# Designing a nanobody against a DUF4351 protein

Our target is a DUF4351 domain-containing protein from Actinomycetes, possibly just one domain of it. The site we are looking at combines helical surfaces with a short connecting loop and the end of the chain.

The target sequence: MTTGDMLRLEGIAEGRTEERATVVLELLTTKFGDISETVRHSVRNAPLADLTTWTTRILTAETIDAIFA

The starting nanobody: QVQLVESGGGLVQAGGSLRLSCAASGSISNILDMGWYRQAPGKQRELVAAIFSTGIKTYADSVKGRFTISRDNAKNTVYLQMNSLKPGDTAVYYCNLDLVRRRGHPEYWGQGTQVTVSS

Predicted starting complex, target first:
């Protein structure tokens, strides 16, 4: 994923929690590969505040747990 | 290697309660999450509830408000308190554990414990 793609995807996430969850899942899969259904479900059902925080952390996290800290 | 040992399943009348336990042992590194899936005959295995090492919890819509997941970090044990049980909750319940990795999801599964809810 290019830097331009990341910025565009972050912009697409604005406006709806469901759209932001989709973007978070796309970014997680791109960075960390296949993820469990537990992680997928948690992201899909997370409040907007969490999704926003997690999006900002994806760029720098070394491991997936750092995102959810 | 990680081993998961489930207990607490059984037969219960509708409206009743059960508490499932799952203890993790073996070569355990950083745990990302632990939880429960269930599978009824002829159906796909589905997530029931999970708790992350951070304390974040997630529940299937069908069990929200009735089931409560909790964890004892000192014992690497997860609990599922199941209240207001319905016949539709009848399934084999599997404990699941995900470890923290840079890529992929190295997960472990228990052998399952049967929960049967009679009407």
């Amino acid at each position: 994923m290019t830097t331009g793609d990341m910025l565009r995807l972050e912009g697409i996430a604005e406006g709806r929690t469901e759209e932001r969850a989709t973007v978070v899942l796309e970014l997680l899969t791109t960075k960390f590969g296949d993820i469990s259904e537990t992680v997928r479900h948690s992201v899909r059902n997370a409040p907007l505040a969490d999704l926003t925080t997690w999006t900002t952390r994806i760029l720098t996290a070394e491991t997936i747990d750092a995102i959810f800290a | 290697q990680v081993q998961l040992v489930e207990s607490g399943g059984g037969l219960v009348q509708a409206g009743g309660s059960l508490r499932l336990s799952c203890a993790a042992s073996g070569s355990i590194s950083n745990i990302l999450d632990m939880g429960w899936y269930r599978q009824a005959p002829g159906k796909q295995r589905e997530l029931v509830a999970a708790i992350f090492s951070t304390g974040i919890k997630t529940y299937a819509d069908s069990v929200k408000g009735r089931f409560t997941i909790s964890r004892d970090n000192a014992k690497n044990t997860v609990y599922l308190q199941m209240n207001s049980l319905k016949p539709g909750d009848t399934a084999v319940y599997y404990c699941n554990l995900d470890l923290v990795r840079r890529r992929g999801h190295p997960e472990y599964w228990g052998q399952g414990t049967q929960v049967t809810v009679s009407s």

Residues are numbered sequentially along each chain, without an antibody numbering scheme. Every structure and outcome here is a model's prediction, with no experiment behind it.

At the start, the nanobody's CDR3 loop lies along the target from Lys31 to Ser36, while CDR2 and the framework meet the helix carrying Thr38, His41 and Ser42. Each step alters the best design so far and is compared with it. Changes carry forward only when they come out ahead.

## Leucine in place of Thr58, glutamine in place of Arg101

This variant comes out far behind in the prediction, with no reliable binding pose. The binder's Thr58 hydrogen-bonds to the target's His41 and rests against Ser42, whereas Arg101 only grazes the target. Leucine has no hydroxyl to make that bond, which makes it the likelier culprit.

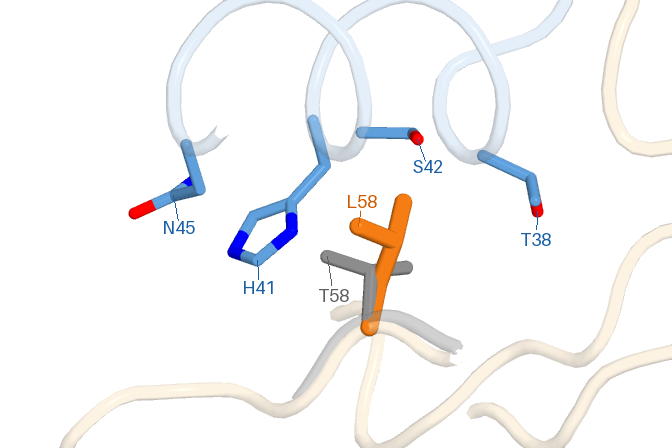
Leucine in place of Thr58 near the target's His41 and Ser42, with the old side chain gray, the new one orange and the target blue. Only one of the repeated predictions is pictured each time, with dashes for its possible hydrogen bonds; the text goes by what most predictions agree on, which may be fewer bonds.

## Tyrosine in place of Arg103, isoleucine in place of Glu107

We get a much poorer predicted binder, which the model cannot place with confidence. The binder's Arg103 donates a hydrogen bond to the backbone of the target's Lys31 and lies against Phe32. A rigid tyrosine may be unable to do both. Glu107 only brushes the target's Ser36.

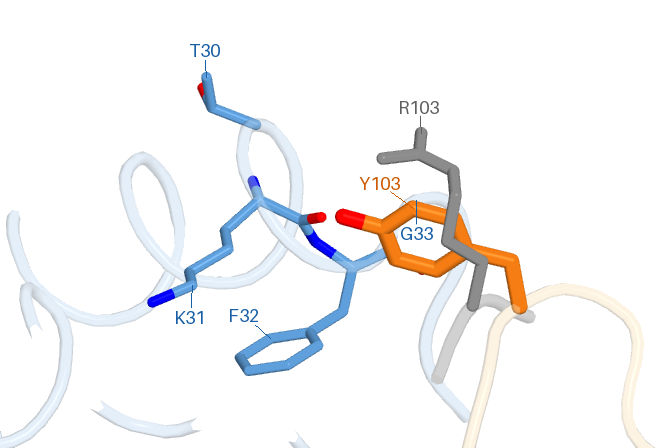
Tyrosine in place of Arg103, by the target's Lys31 and Phe32.

## Lysine in place of Asp33, lysine in place of Arg103

The pair falls far behind in the prediction, and no dependable pose emerges. Lysine at 33 reverses the charge and lengthens a side chain that sits against the target's Thr38. At 103 it keeps the charge but lacks arginine's flat, hydrogen-bonding guanidinium group. Either could matter.

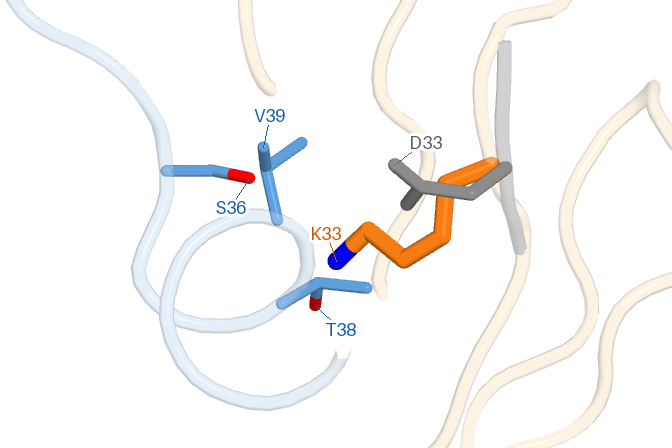
Lysine in place of Asp33, by the target's Ser36, Thr38 and Val39.

## Arginine in place of Leu32, lysine in place of Arg103

Again the predicted binder is much poorer, with its placement uncertain. The binder's Leu32 nestles against the target's Ile64 and Asp65. Arginine might pair with the aspartate, but it gives up a compact hydrophobic contact. Lys103 is common to this step and the previous one, so it is suspect, though never tested alone.

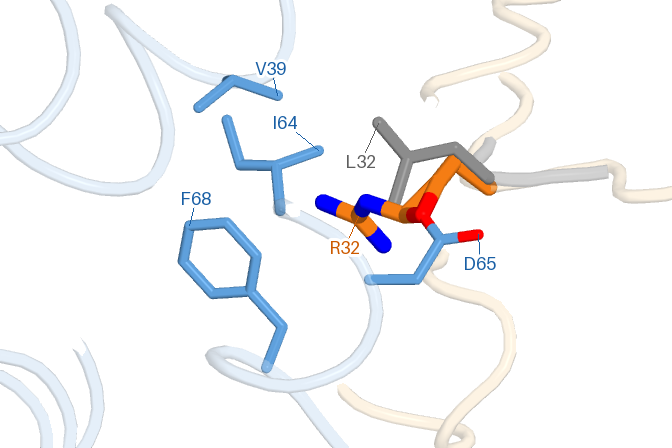
Arginine in place of Leu32, by the target's Ile64, Asp65 and Phe68.

## Valine in place of Ile56, leucine in place of His105

In the prediction this comes out well behind, without a trustworthy pose. The binder's Ile56 is only lightly engaged, but His105 spans the target's Asp34, Ile35 and Ser36. Leucine may suit that largely polar stretch less than a flat, polar ring does.

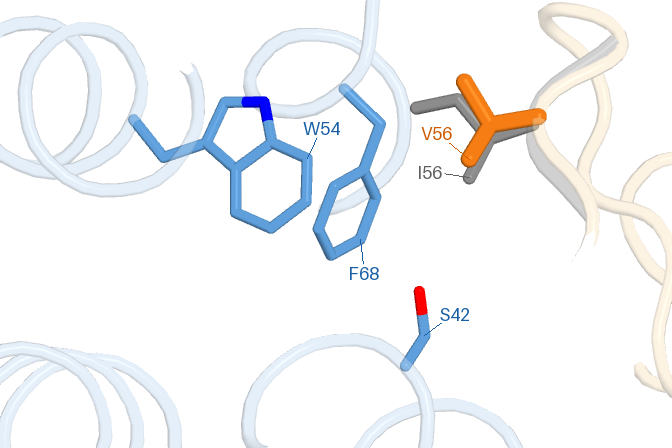
Valine in place of Ile56, by the target's Ser42, Trp54 and Phe68.

## Serine in place of Asp33, serine in place of Thr54

This is a better predicted binder, and both serines stay. The binder's Thr54 rests against the target's Phe68 and Ala69. Ser54 still touches Ala69 and adds a hydrogen bond to the Phe68 backbone. Ser33 draws back from the target's Thr38, as does the binder's Ala50. The new bond may help, as may shedding a charge near Thr38.

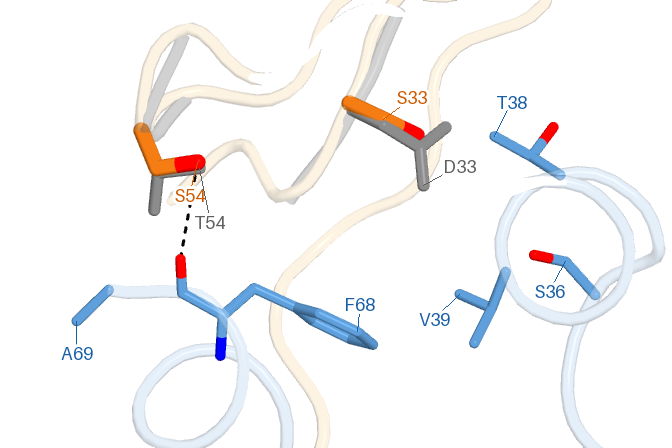
Serines in place of Asp33 and Thr54, by the target's Thr38, Phe68 and Ala69.

## Glutamate in place of Asp98, tyrosine in place of His105

These changes come out ahead in the prediction and are kept. The partners are the same: Glu98 hydrogen-bonds to the target's Ser36, and Tyr105 covers Asp34, Ile35 and Ser36. A longer reach or a broader ring might improve the fit, but the contacts do not tell us.

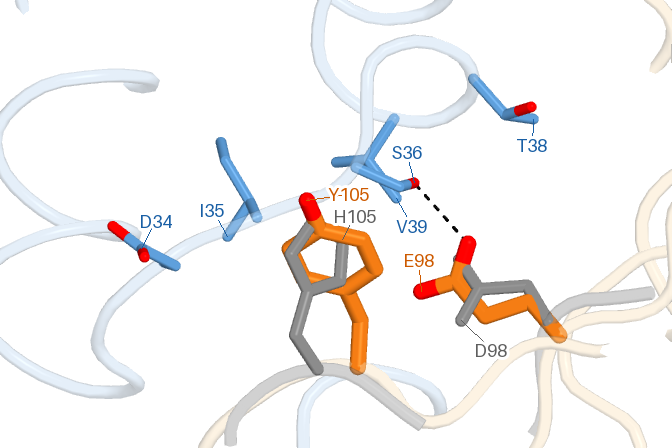
Glutamate in place of Asp98 and tyrosine in place of His105, by the target's Asp34, Ile35 and Ser36.

## Glutamine in place of Glu98, histidine in place of Tyr105

The result is a far poorer predicted binder, in a different pose. Both positions leave the target's Ser36, with Gln98 bonding to the target's Leu59 backbone and His105 to its Lys31 backbone. Histidine supported the original pose in the starting design, so I would suspect the lost charge at 98.

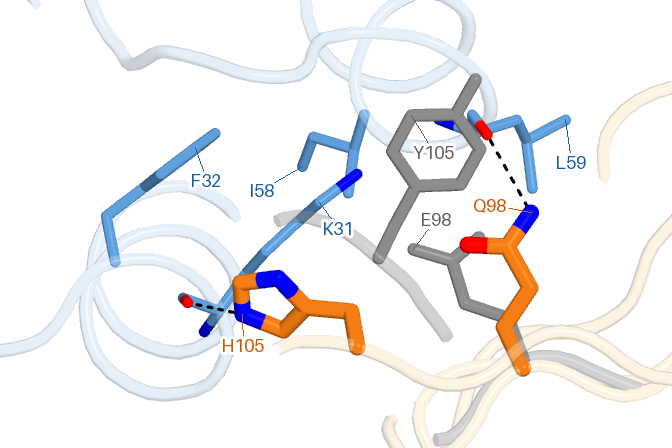
Glutamine in place of Glu98 and histidine in place of Tyr105, with the target's Lys31, Phe32 and Leu59.

## Arginine in place of Tyr59, leucine in place of Glu98

The prediction puts this far behind and settles on no convincing pose. The binder's Tyr59 merely skims the target's His41. Leucine at 98 cannot accept a hydrogen bond from the target's Ser36, which seems the more serious loss.

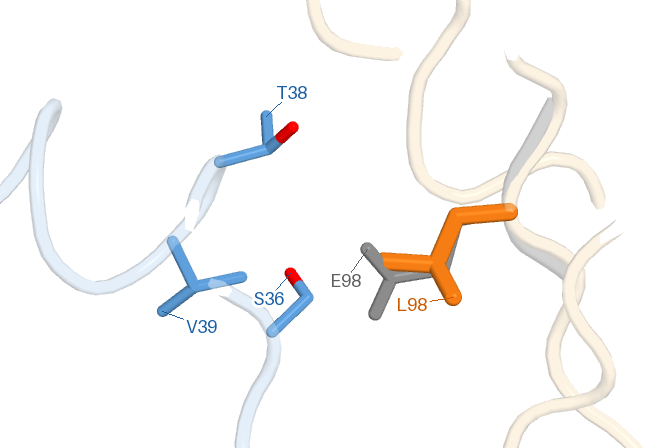
Leucine in place of Glu98, by the target's Ser36, Thr38 and Val39.

## Tyrosine in place of Phe52, serine in place of Arg102

Here we have a much poorer predicted binder, and the pose shifts. The binder's Phe52 sits among the target's Thr38, Val39, Ser42 and Phe68, but Tyr52 bonds instead to Glu19 and Arg20. Ser102 loses arginine's faint contacts, and Arg103 lets go of the target's Lys31 and Phe32. Perhaps the original niche cannot accommodate an added hydroxyl.

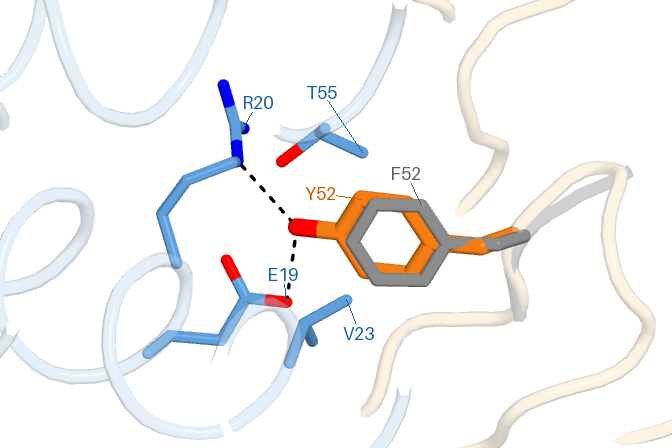
Tyrosine in place of Phe52, with the target's Glu19, Arg20, Val23 and Thr55.

## Asparagine in place of Thr58, arginine in place of Val100

This variant lands far behind in the prediction. Yet Asn58 preserves the bond to the target's His41, and Arg100 adds a hydrogen bond to Thr63 and a salt bridge to Asp65 where valine simply packed. The binder's Ile56 does lose the target's Trp54, but the contacts do not explain so large a drop.

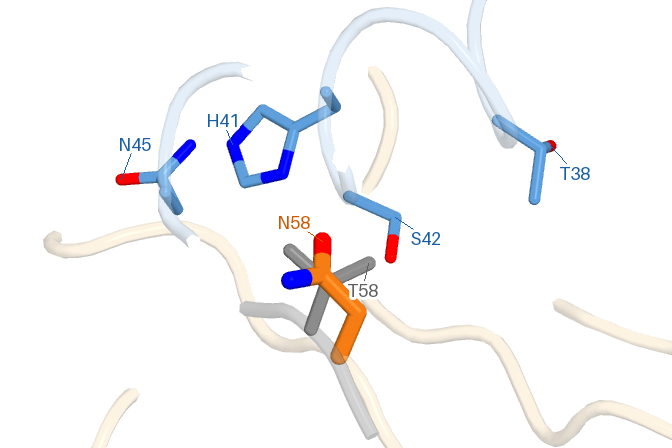
Asparagine in place of Thr58, by the target's His41, Ser42 and Asn45.

## Aspartate in place of Phe52, serine in place of Gly104

The predicted binder is far poorer and has no credible pose. Aspartate swaps a ring for a charge beside the target's Val39 and Phe68. The binder's Gly104 makes a backbone-to-backbone hydrogen bond with the target's Phe32, which may need a geometry that glycine adopts most easily.

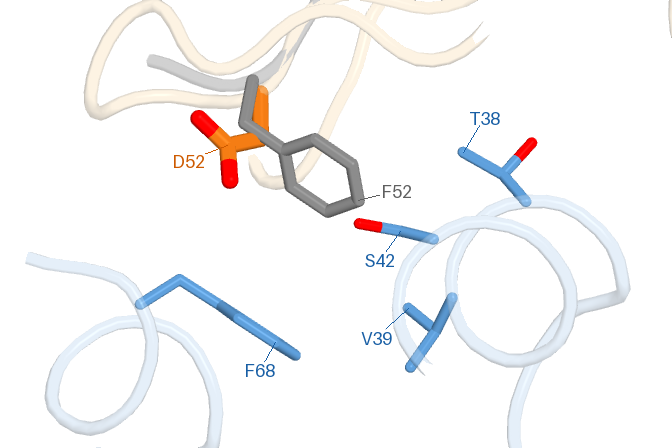
Aspartate in place of Phe52, by the target's Val39, Ser42 and Phe68.

## Proline in place of Lys57, valine in place of Pro106

This pair comes out ahead in the prediction, and we carry it forward. Neither position touches the target consistently, before or after. The binder's Phe52 even loses its contact with the target's Thr38, and Ile56 slips away from Trp54 and Phe68. Moving prolines may adjust the shape or stiffness of the loops, but that is conjecture.

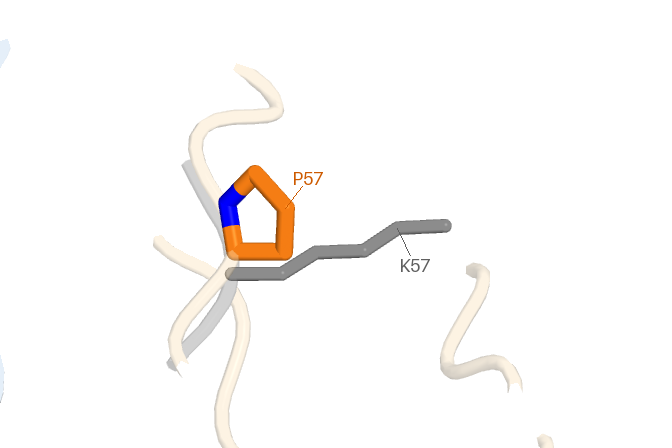
Proline in place of Lys57, with no target residue close enough to draw.

## Serine in place of Glu98, tryptophan in place of Gly104

The variant trails far behind in the prediction, with no secure placement. Serine is uncharged and may be too short to reach the target's Ser36. Tryptophan adds great bulk just where the binder's backbone meets the target's Phe32.

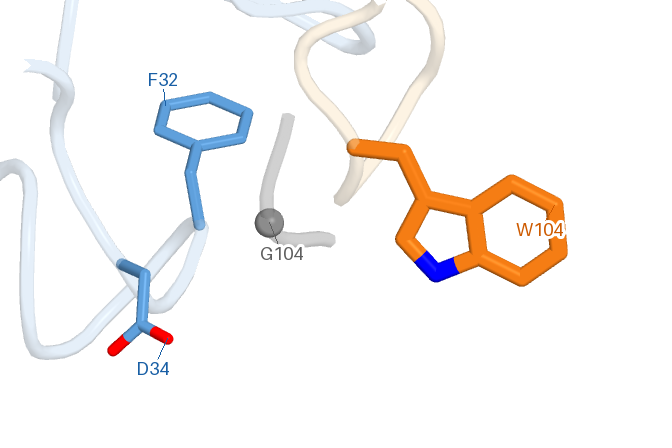
Tryptophan in place of Gly104, by the target's Phe32 and Asp34.

## Tryptophan in place of Phe52, methionine in place of Ile56

This gives a poorer predicted binder. Trp52 reaches the target's Thr38 and Val39 and adds a hydrogen bond to Ser42, while Met56 makes no lasting contact. Despite extra packing nearby, the binder's Ser54 loses the target's Phe68 and Ala69, and Thr58 loses its bond to His41. The larger ring may be displacing its neighbors.

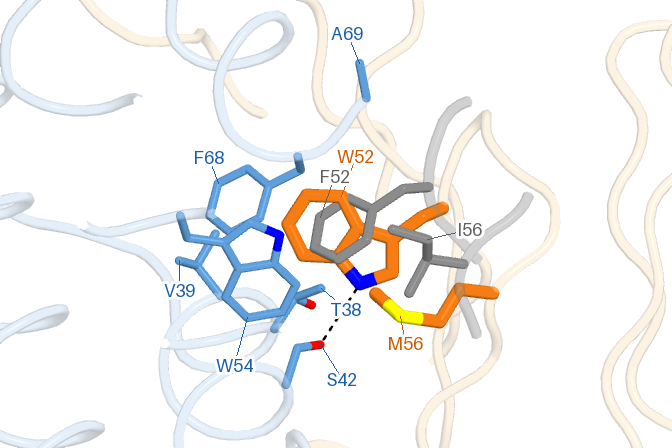
Tryptophan in place of Phe52 and methionine in place of Ile56, by the target's Val39, Ser42 and Phe68.

## Tyrosine in place of Gly104, asparagine in place of Tyr105

The prediction leaves this one far behind. Tyr104 gives up the backbone bond to the target's Phe32, Asn105 abandons Asp34 through Ser36, and the binder's Arg103 detaches too. Small packing gains at the target's Thr38 apparently cannot offset this loosening of CDR3.

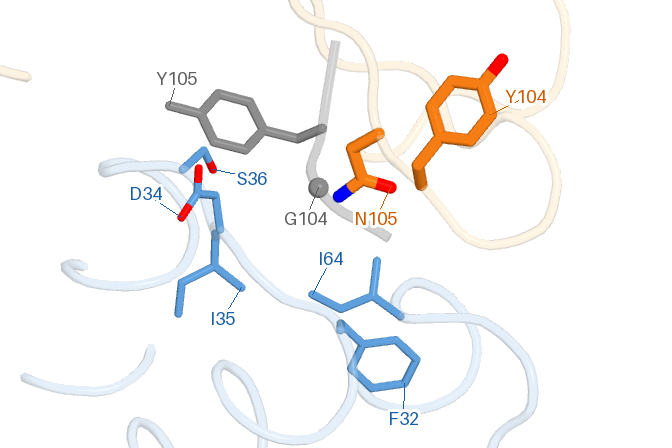
Tyrosine in place of Gly104 and asparagine in place of Tyr105, by the target's Phe32, Asp34 and Ser36.

## Proline in place of Ser54, methionine in place of Tyr59

This is a much poorer predicted binder. Pro54 still touches the target's Ala69 but has no hydrogen-bond donor for the Phe68 backbone. Met59, like tyrosine, hardly meets His41. Farther away, the binder's Tyr105 gains bonds to the target's Ser36, while Arg103 and Gly104 lose theirs to Lys31 and Phe32, suggesting a wider rearrangement.

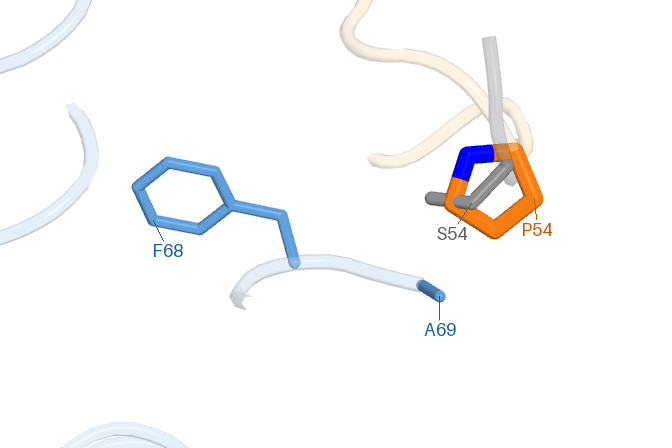
Proline in place of Ser54, by the target's Phe68 and Ala69.

## What this target wants

The best design overall carries Ser33, Ser54, Pro57, Glu98, Tyr105 and Val106. It comes out far ahead of the start in the prediction, with a confidently modelled interface.

Its sequence: QVQLVESGGGLVQAGGSLRLSCAASGSISNILSMGWYRQAPGKQRELVAAIFSSGIPTYADSVKGRFTISRDNAKNTVYLQMNSLKPGDTAVYYCNLELVRRRGYVEYWGQGTQVTVSS

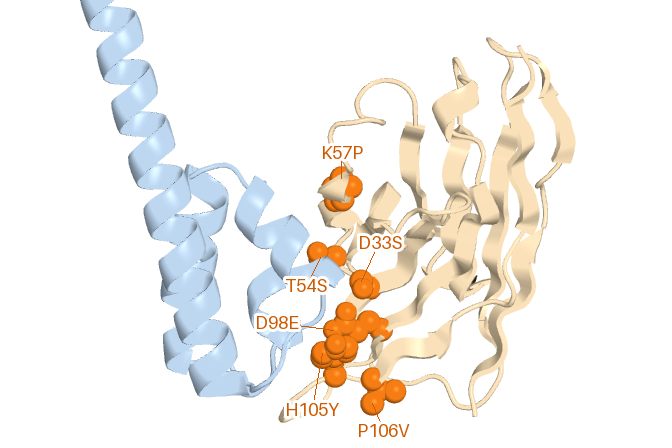
The final complex, with the target pale blue, the binder pale orange and the changed side chains as orange spheres.

Because the changes came in pairs, the lessons for single positions are inferences. In CDR3, the predictions favor arginine at 103 and glycine at 104 to hold the target's Lys31 and Phe32, an acid at 98 for Ser36, and a polar aromatic ring at 105 over Asp34 through Ser36.

In CDR2 they favor phenylalanine at 52 against the target's Ser42 and Phe68, serine at 54 for the Phe68 backbone, and threonine at 58 for His41. The binder's Leu32 and Val100 supply compact hydrophobic contacts around the target's Thr63 through Asp65, and framework residues Tyr37 and Leu47 meet the target's Thr38 and His41.

The predictions argue against any side chain at 104, a neutral residue at 98, a charge or a larger ring at 52, and arginine at 32 or 100. Above all, they disfavor trading the backbone hydrogen bonds at the target's Lys31, Phe32 and Phe68 for extra contacts elsewhere.